Client: What surface does this nanobody cover on its target, a SIR2-family NAD-dependent protein deacetylase from Eubacteriales?

The target sequence is: MLDIGRDISDSDFILIGLGEEWESCEMTEELQAAYEKLRKQIENRDYFVVTTVMDGWIHKMGFDNKRIVAPCGNWNYMQCKAACCPDIWMKGEGIGEVCPKCGAPLVENTVESKPYVETGYLSQWQIYMSWLQKSLNRKLLLLELGVGFRTPTVIRWPFEKTAYLNLKSRLYRVHEKLFQIPDNLEDRGISVPVNSVEWTLSV

The starting nanobody is: QVQLVESGGGLVQVGGSLRLSCVVSGSSLFFASMGWYRQAPGKRREMVADINFLGITEYAGSVKGRFTISRDNAKKTSYLQMNNVKPEDTGVYYCRLLSYDEYWGQGTQVTVSS

A model of the two together, with the target as the first chain:
Amino acid sequence: MLDIGRDISDSDFILIGLGEEWESCEMTEELQAAYEKLRKQIENRDYFVVTTVMDGWIHKMGFDNKRIVAPCGNWNYMQCKAACCPDIWMKGEGIGEVCPKCGAPLVENTVESKPYVETGYLSQWQIYMSWLQKSLNRKLLLLELGVGFRTPTVIRWPFEKTAYLNLKSRLYRVHEKLFQIPDNLEDRGISVPVNSVEWTLSV
Amino acid sequence: QVQLVESGGGLVQVGGSLRLSCVVSGSSLFFASMGWYRQAPGKRREMVADINFLGITEYAGSVKGRFTISRDNAKKTSYLQMNNVKPEDTGVYYCRLLSYDEYWGQGTQVTVSS
Repeated sequence: MLDIGRDISDSDFILIGLGEEWESCEMTEELQAAYEKLRKQIENRDYFVVTTVMDGWIHKMGFDNKRIVAPCGNWNYMQCKAACCPDIWMKGEGIGEVCPKCGAPLVENTVESKPYVETGYLSQWQIYMSWLQKSLNRKLLLLELGVGFRTPTVIRWPFEKTAYLNLKSRLYRVHEKLFQIPDNLEDRGISVPVNSVEWTLSV
Repeated sequence: QVQLVESGGGLVQVGGSLRLSCVVSGSSLFFASMGWYRQAPGKRREMVADINFLGITEYAGSVKGRFTISRDNAKKTSYLQMNNVKPEDTGVYYCRLLSYDEYWGQGTQVTVSS
């Protein structure tokens, strides 16, 4: 019988892919409880979180921020619309509505702002790559929570390739609709056809 | 603005070697996959080689063992080393970057002559 708690305790490394099912304009009691549940399950483990979610909530939920990378950006930060400089600014910290260097409007620092200023995640990406290299050929638990195809190069496809190559790994893909795993993982791939926030609360 | 510029194409004799380069500007390469595709006259564009951000490579069967893809993230450059070329390797070679979106270069001609 497959048991996420047993797989967590048996793993050396835990890699969380946090996706679109967790994205929310508002922090609800349900979402907060799901973040707390997830954190408590992994906080004493060697974990890393890679996320396509842009709301920034995970950074406020007690996770170790050095173990999080968010390549798709964060709604709480602004960038120059023209990407004229590498600077980003937190909303509400006295910054006006225009870039202080070129006068273009300020827009959210996310992949939806084209061009996108990527400086906000660079250092965490380097840390993530180093962490991931240490997990190769080790007992690695890969857990996708609500990951779709919005930016499949960040989580979906790399997790499949990592699981295929690491025979000591297991991949859980938790998603209400997009739960299918390629056949080449055989019994190491576990599809969970449930909304991942709800699933996290139930396990 | 993302731009991909291929170079290194040209005329090469059967059994010879050629190295293609693709320089990327306007995008990071952190989680990107980089690839090379080719199109012969009258045929569909086909994958030749791909390399992802973990360094994992994939090759078309027709070029495996003869071609090598590599990447230099500091120079934002992808390379395709073509060894022991054959007449069927003739075509226009396109660089592909897959990151937040899919991007293509304009292509560089490779012609293999006997």

Consultant: It covers a largely hydrophobic helical face, including target W125, M129, T153, V154 and W157, and loops bearing P71, V111, Y116 and Y121. Target K114, E118 and K161 add charges. Numbering runs sequentially along each chain, with no antibody scheme. All structures and outcomes here are computed predictions about the interface, not measurements.

Client: What does the first mutation, F31→H in CDR1, do?

Consultant: It makes a far better predicted binder, which becomes the current lead. Histidine gives up target P71 but still rests against W125, T153 and V154, and adds a hydrogen bond to T153. A ring that can pair with that hydroxyl plausibly suits this pose.

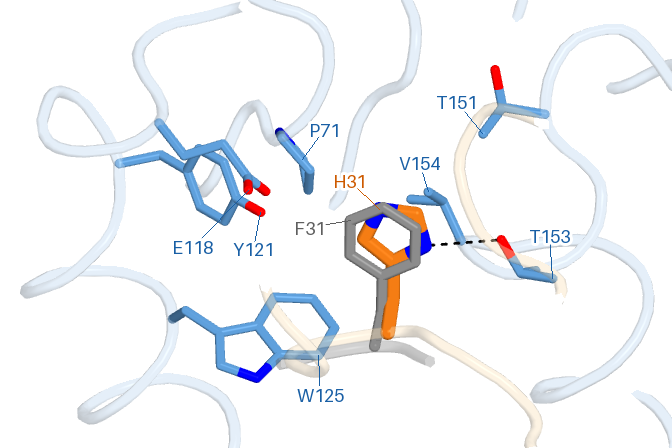
F31→H, old side chain gray and new orange, with target residues including P71, W125, T153 and V154 in blue. Here and below, any dashes link polar atoms that lie close in one sampled model; the text counts only contacts that most of the models share.

Client: And N52→F in CDR2?

Consultant: That is predicted to be harmful, so it is dropped. Asparagine only grazes target K161, whereas phenylalanine lies against it. The added contact doesn't explain the decline.

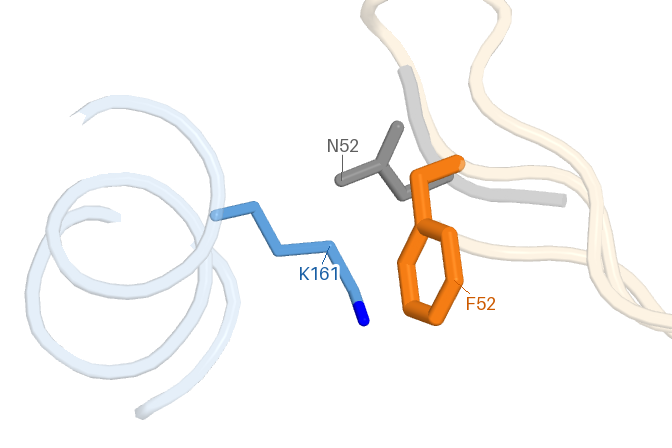
N52→F beside target K161.

Client: How does S28→F + D101→M fare?

Consultant: It is a far poorer predicted binder, with no reliable placement on the target. In the current lead, binder S28 hydrogen-bonds to target E118, and CDR3's D101 forms a salt bridge with target K114. Nonpolar side chains can do neither, so either mutation could be responsible.

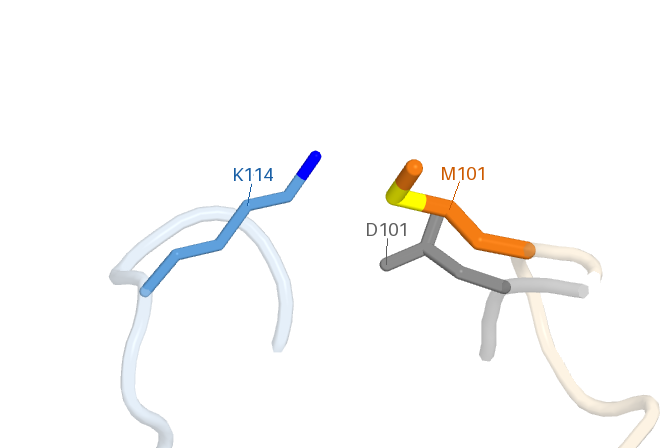
D101→M near target K114.

Client: What about A32→F + N52→F + I56→F + Y100→F?

Consultant: This step is predicted to be helpful and gives the new current lead, in a shifted pose. Where alanine has no stable contact, binder F32 reaches target T153, W157 and P158. Binder F52 lies along target K161, and F56 keeps isoleucine's partners, K161 and L165. Binder F100 loses tyrosine's hydrogen bonds to target P71, E118 and Y121 but nestles among P71, V111, Y116, Y121 and V154. Burying more hydrophobic surface may be the benefit, though no single mutation can take the credit.

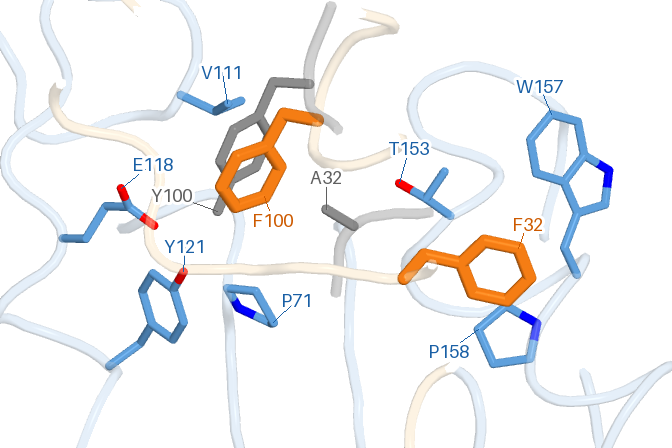
Y100→F and A32→F with target residues including P71, Y121, W157 and P158.

Client: What comes of S27→K + F52→L + F53→G + F100→Q?

Consultant: A much poorer predicted binder, whose pose is uncertain. Binder S27 contributes little contact beforehand, but F52 meets target K161, F53 covers M129, P158 and K161, and F100 fills the pocket by V111. Removing those rings together probably strips away too much packing.

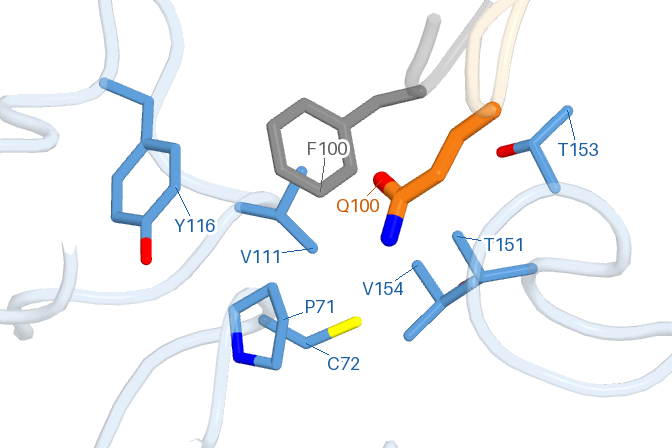
F100→Q laid onto the earlier design's pose, near target P71, V111, Y116 and V154.

Client: And F30→I + F100→R?

Consultant: The pair is predicted to be very harmful. Binder F30 sits against target W125, T153 and V154, while isoleucine merely brushes W125. Arginine gains a salt bridge to target E118 and a hydrogen bond to Y121 but leaves P71 and V154, and binder D101 loses its bridge. The new polar pairings apparently cannot repay those losses.

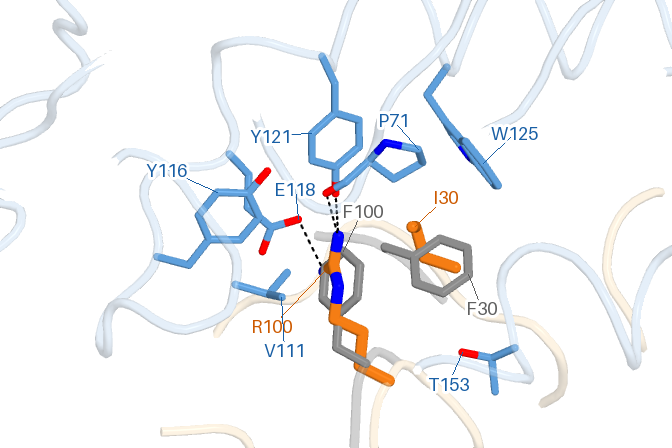
F100→R and F30→I with target residues including E118, Y121 and W125.

Client: What does S99→K do in CDR3?

Consultant: It is predicted to be harmless but no improvement, so the current lead keeps serine. Lysine preserves the backbone hydrogen bond to target T153 and adds a salt bridge to E118. Meanwhile binder L29 loses its backbone bond to E118, and F30 leaves target T153 and V154, perhaps cancelling the gain.

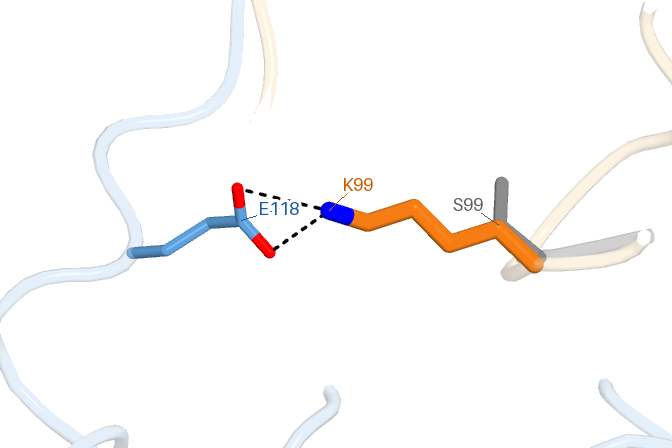
S99→K beside target E118.

Client: How about F30→W + F52→R?

Consultant: That variant is a far poorer predicted binder. Tryptophan keeps target W125 but trades T153 and V154 for Y121. Arginine replaces a ring resting on target K161 with a nearby positive charge. Repulsion and a bulkier ring's altered fit are both plausible causes.

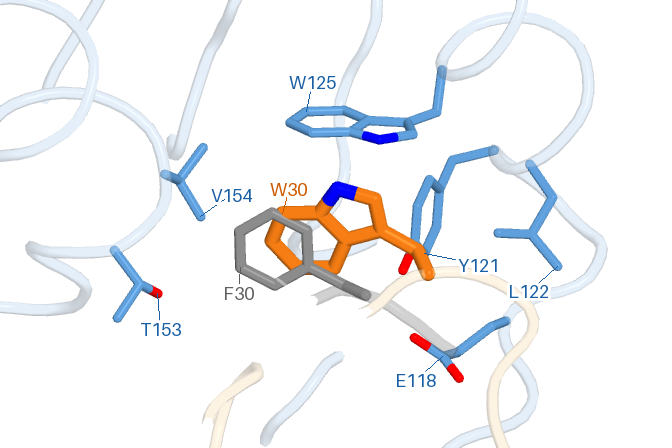
F30→W with target residues including Y121, W125, T153 and V154.

Client: And F32→S + F56→I + E58→D + F100→Y?

Consultant: Together they are predicted to be strongly harmful. The pose moves and tyrosine recovers its hydrogen bonds, but serine abandons target T153, W157 and P158. Isoleucine holds target L165 without K161, and the shorter aspartate loses binder E58's salt bridge to that lysine. Those losses seem to outweigh the restored bonds.

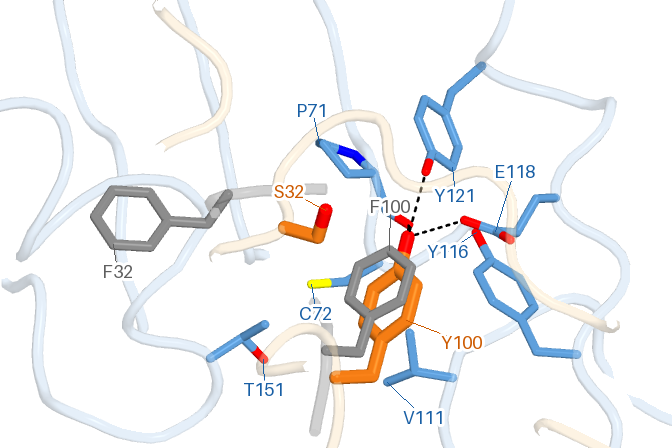
F100→Y and F32→S with target residues including P71, Y116, E118 and Y121.

Client: What happens with L54→K in CDR2?

Consultant: This mutation alone yields a far poorer predicted binder, with no dependable pose. Leucine lies against target L132 and L136, and lysine would probably force a charge onto that greasy patch.

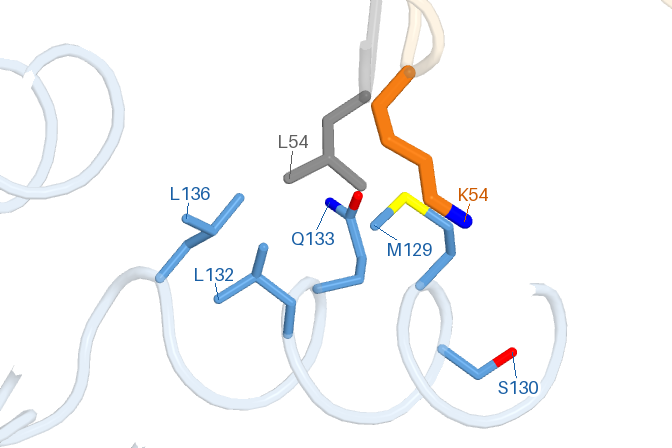
L54→K laid onto the earlier design's pose, near target M129, L132, Q133 and L136.

Client: What about L29→S + F32→L + F100→D + D101→P?

Consultant: That step is predicted to be very harmful. Serine hydrogen-bonds to target E118 but loses L122, and leucine touches W125 instead of T153, W157 and P158. Aspartate leaves the loop pocket for target P152 and W157, perhaps because burying its charge is costly, while binder F30 moves in. Proline forfeits the bridge to target K114. The individual costs can't be separated.

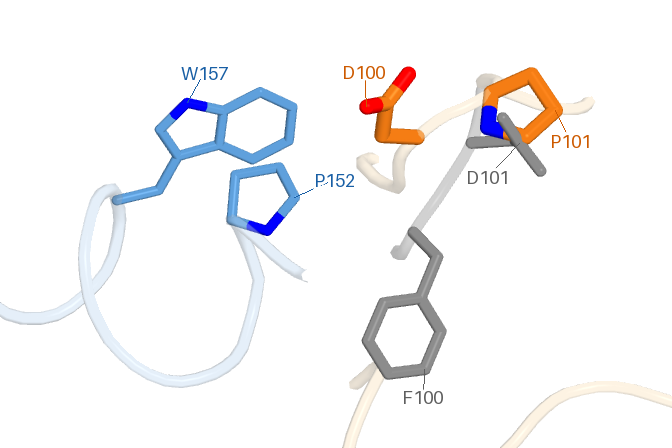
F100→D and D101→P with target P152 and W157, the old binder laid onto the new pose.

Client: And S28→I + H31→F?

Consultant: This is a better predicted binder and becomes the current lead. Isoleucine only skims target E118, losing serine's backbone hydrogen bond. Binder position 31 now has no stable contact with either side chain, so histidine's earlier advantage may have lapsed with the shift in pose. Over in CDR2, F53 gains target L132 and L54 gains Q133. The benefit may be indirect, since the local contacts don't explain it.

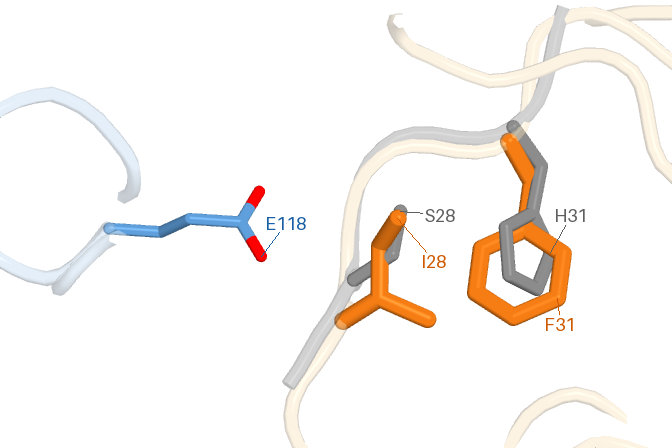
S28→I and H31→F with target E118.

Client: How does S27→F + F52→M + F53→V + F100→Q turn out?

Consultant: It is predicted to be highly harmful, leaving no trustworthy pose. Binder S27 is peripheral, but the rings covering target K161, M129, P158 and the loop pocket all go. Keeping binder positions 52 and 53 hydrophobic doesn't rescue this combination, although glutamine could be the main problem.

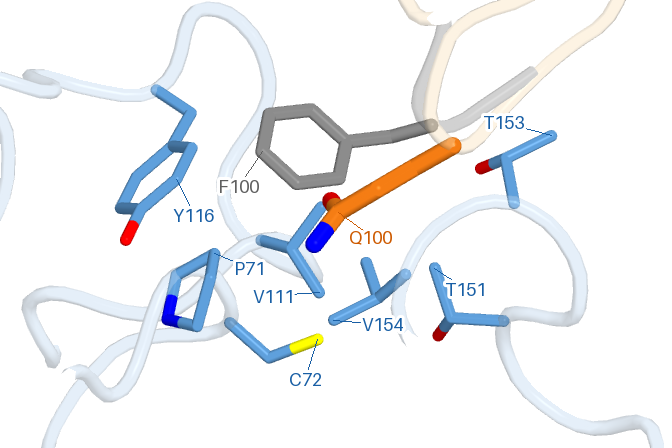
F100→Q laid onto the earlier design's pose, among target P71, V111, Y116, T151 and V154.

Client: And S99→L?

Consultant: The result is a much poorer predicted binder. The backbone bond to target T153 survives, but binder L29, F30 and F100 all lose contact with target E118. Size alone is an unlikely cause, given that lysine is tolerated in an earlier lead. This position may need polarity near that acid.

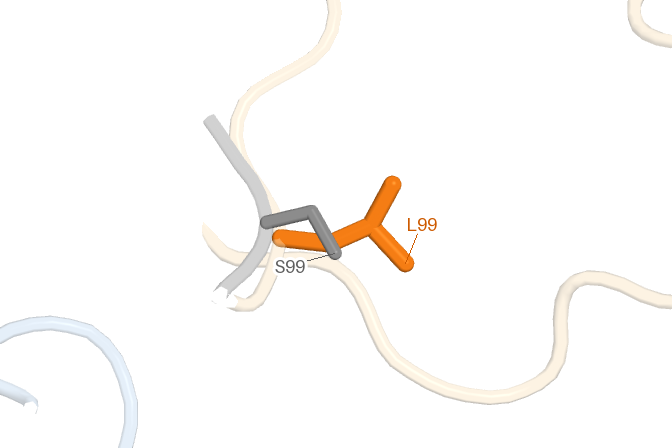
S99→L, with no target residue close enough to draw.

Client: What does F30→I + S33→I + M34→I + S99→K do?

Consultant: It is predicted to be very harmful. Binder I30 keeps target W125 but exchanges T153 and V154 for Y121 and L122, losing a backbone bond to E118. Binder I33 newly reaches target T153 and W157, possibly displacing F32, which leaves W157 and P158. Binder position 34 stays off the interface, and K99 again bridges to target E118. New contacts seem to come at the expense of established ones.

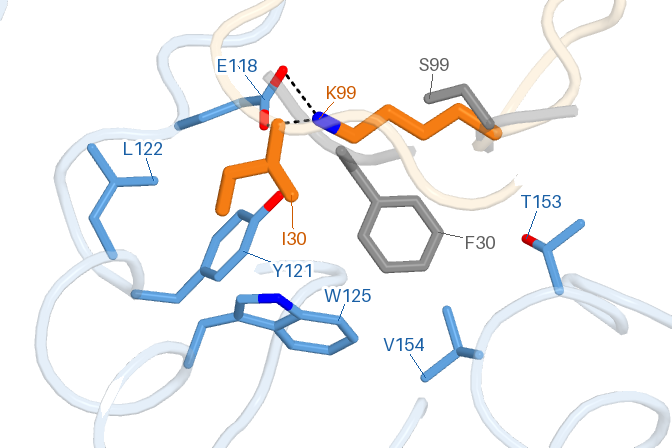
F30→I and S99→K with target residues including E118, Y121, L122 and W125.

Client: Which design is best overall?

Consultant: The lead from the S28→I + H31→F step, a far better predicted binder than the start, with a confidently modelled interface. Its net mutations are S28→I + A32→F + N52→F + I56→F + Y100→F.

Its sequence is: QVQLVESGGGLVQVGGSLRLSCVVSGSILFFFSMGWYRQAPGKRREMVADIFFLGFTEYAGSVKGRFTISRDNAKKTSYLQMNNVKPEDTGVYYCRLLSFDEYWGQGTQVTVSS

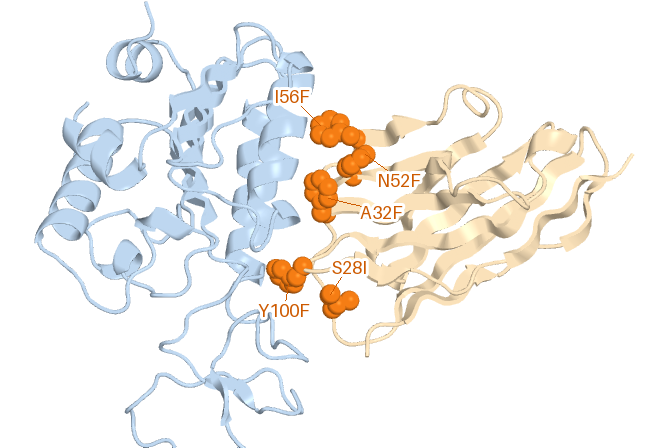
The final complex, target pale blue and binder pale orange, with side chains that differ from the start as orange spheres.

Client: So what does this target want from a binder?

Consultant: The predictions favor broad aromatic coverage: binder F30 on target W125 and V154, F32 on W157 and P158, F53 on M129, and F100 in the pocket of P71, V111 and Y116. They favor hydrophobic binder L54 and F56 by target L132, L136 and L165, and acidic E58 and D101 opposite target K161 and K114. Backbone bonds tie binder L29 and F30 to target E118, and S99 to T153.

Most of that evidence comes from combined mutations, and context matters: binder F52 is predicted to be harmful alone, yet belongs to the best design. The predictions argue most directly against lysine at binder position 54 and leucine at 99. More tentatively, they disfavor a positive charge beside target K161, a charged or amide side chain at binder 100, and giving up well-seated phenylalanines for new polar contacts.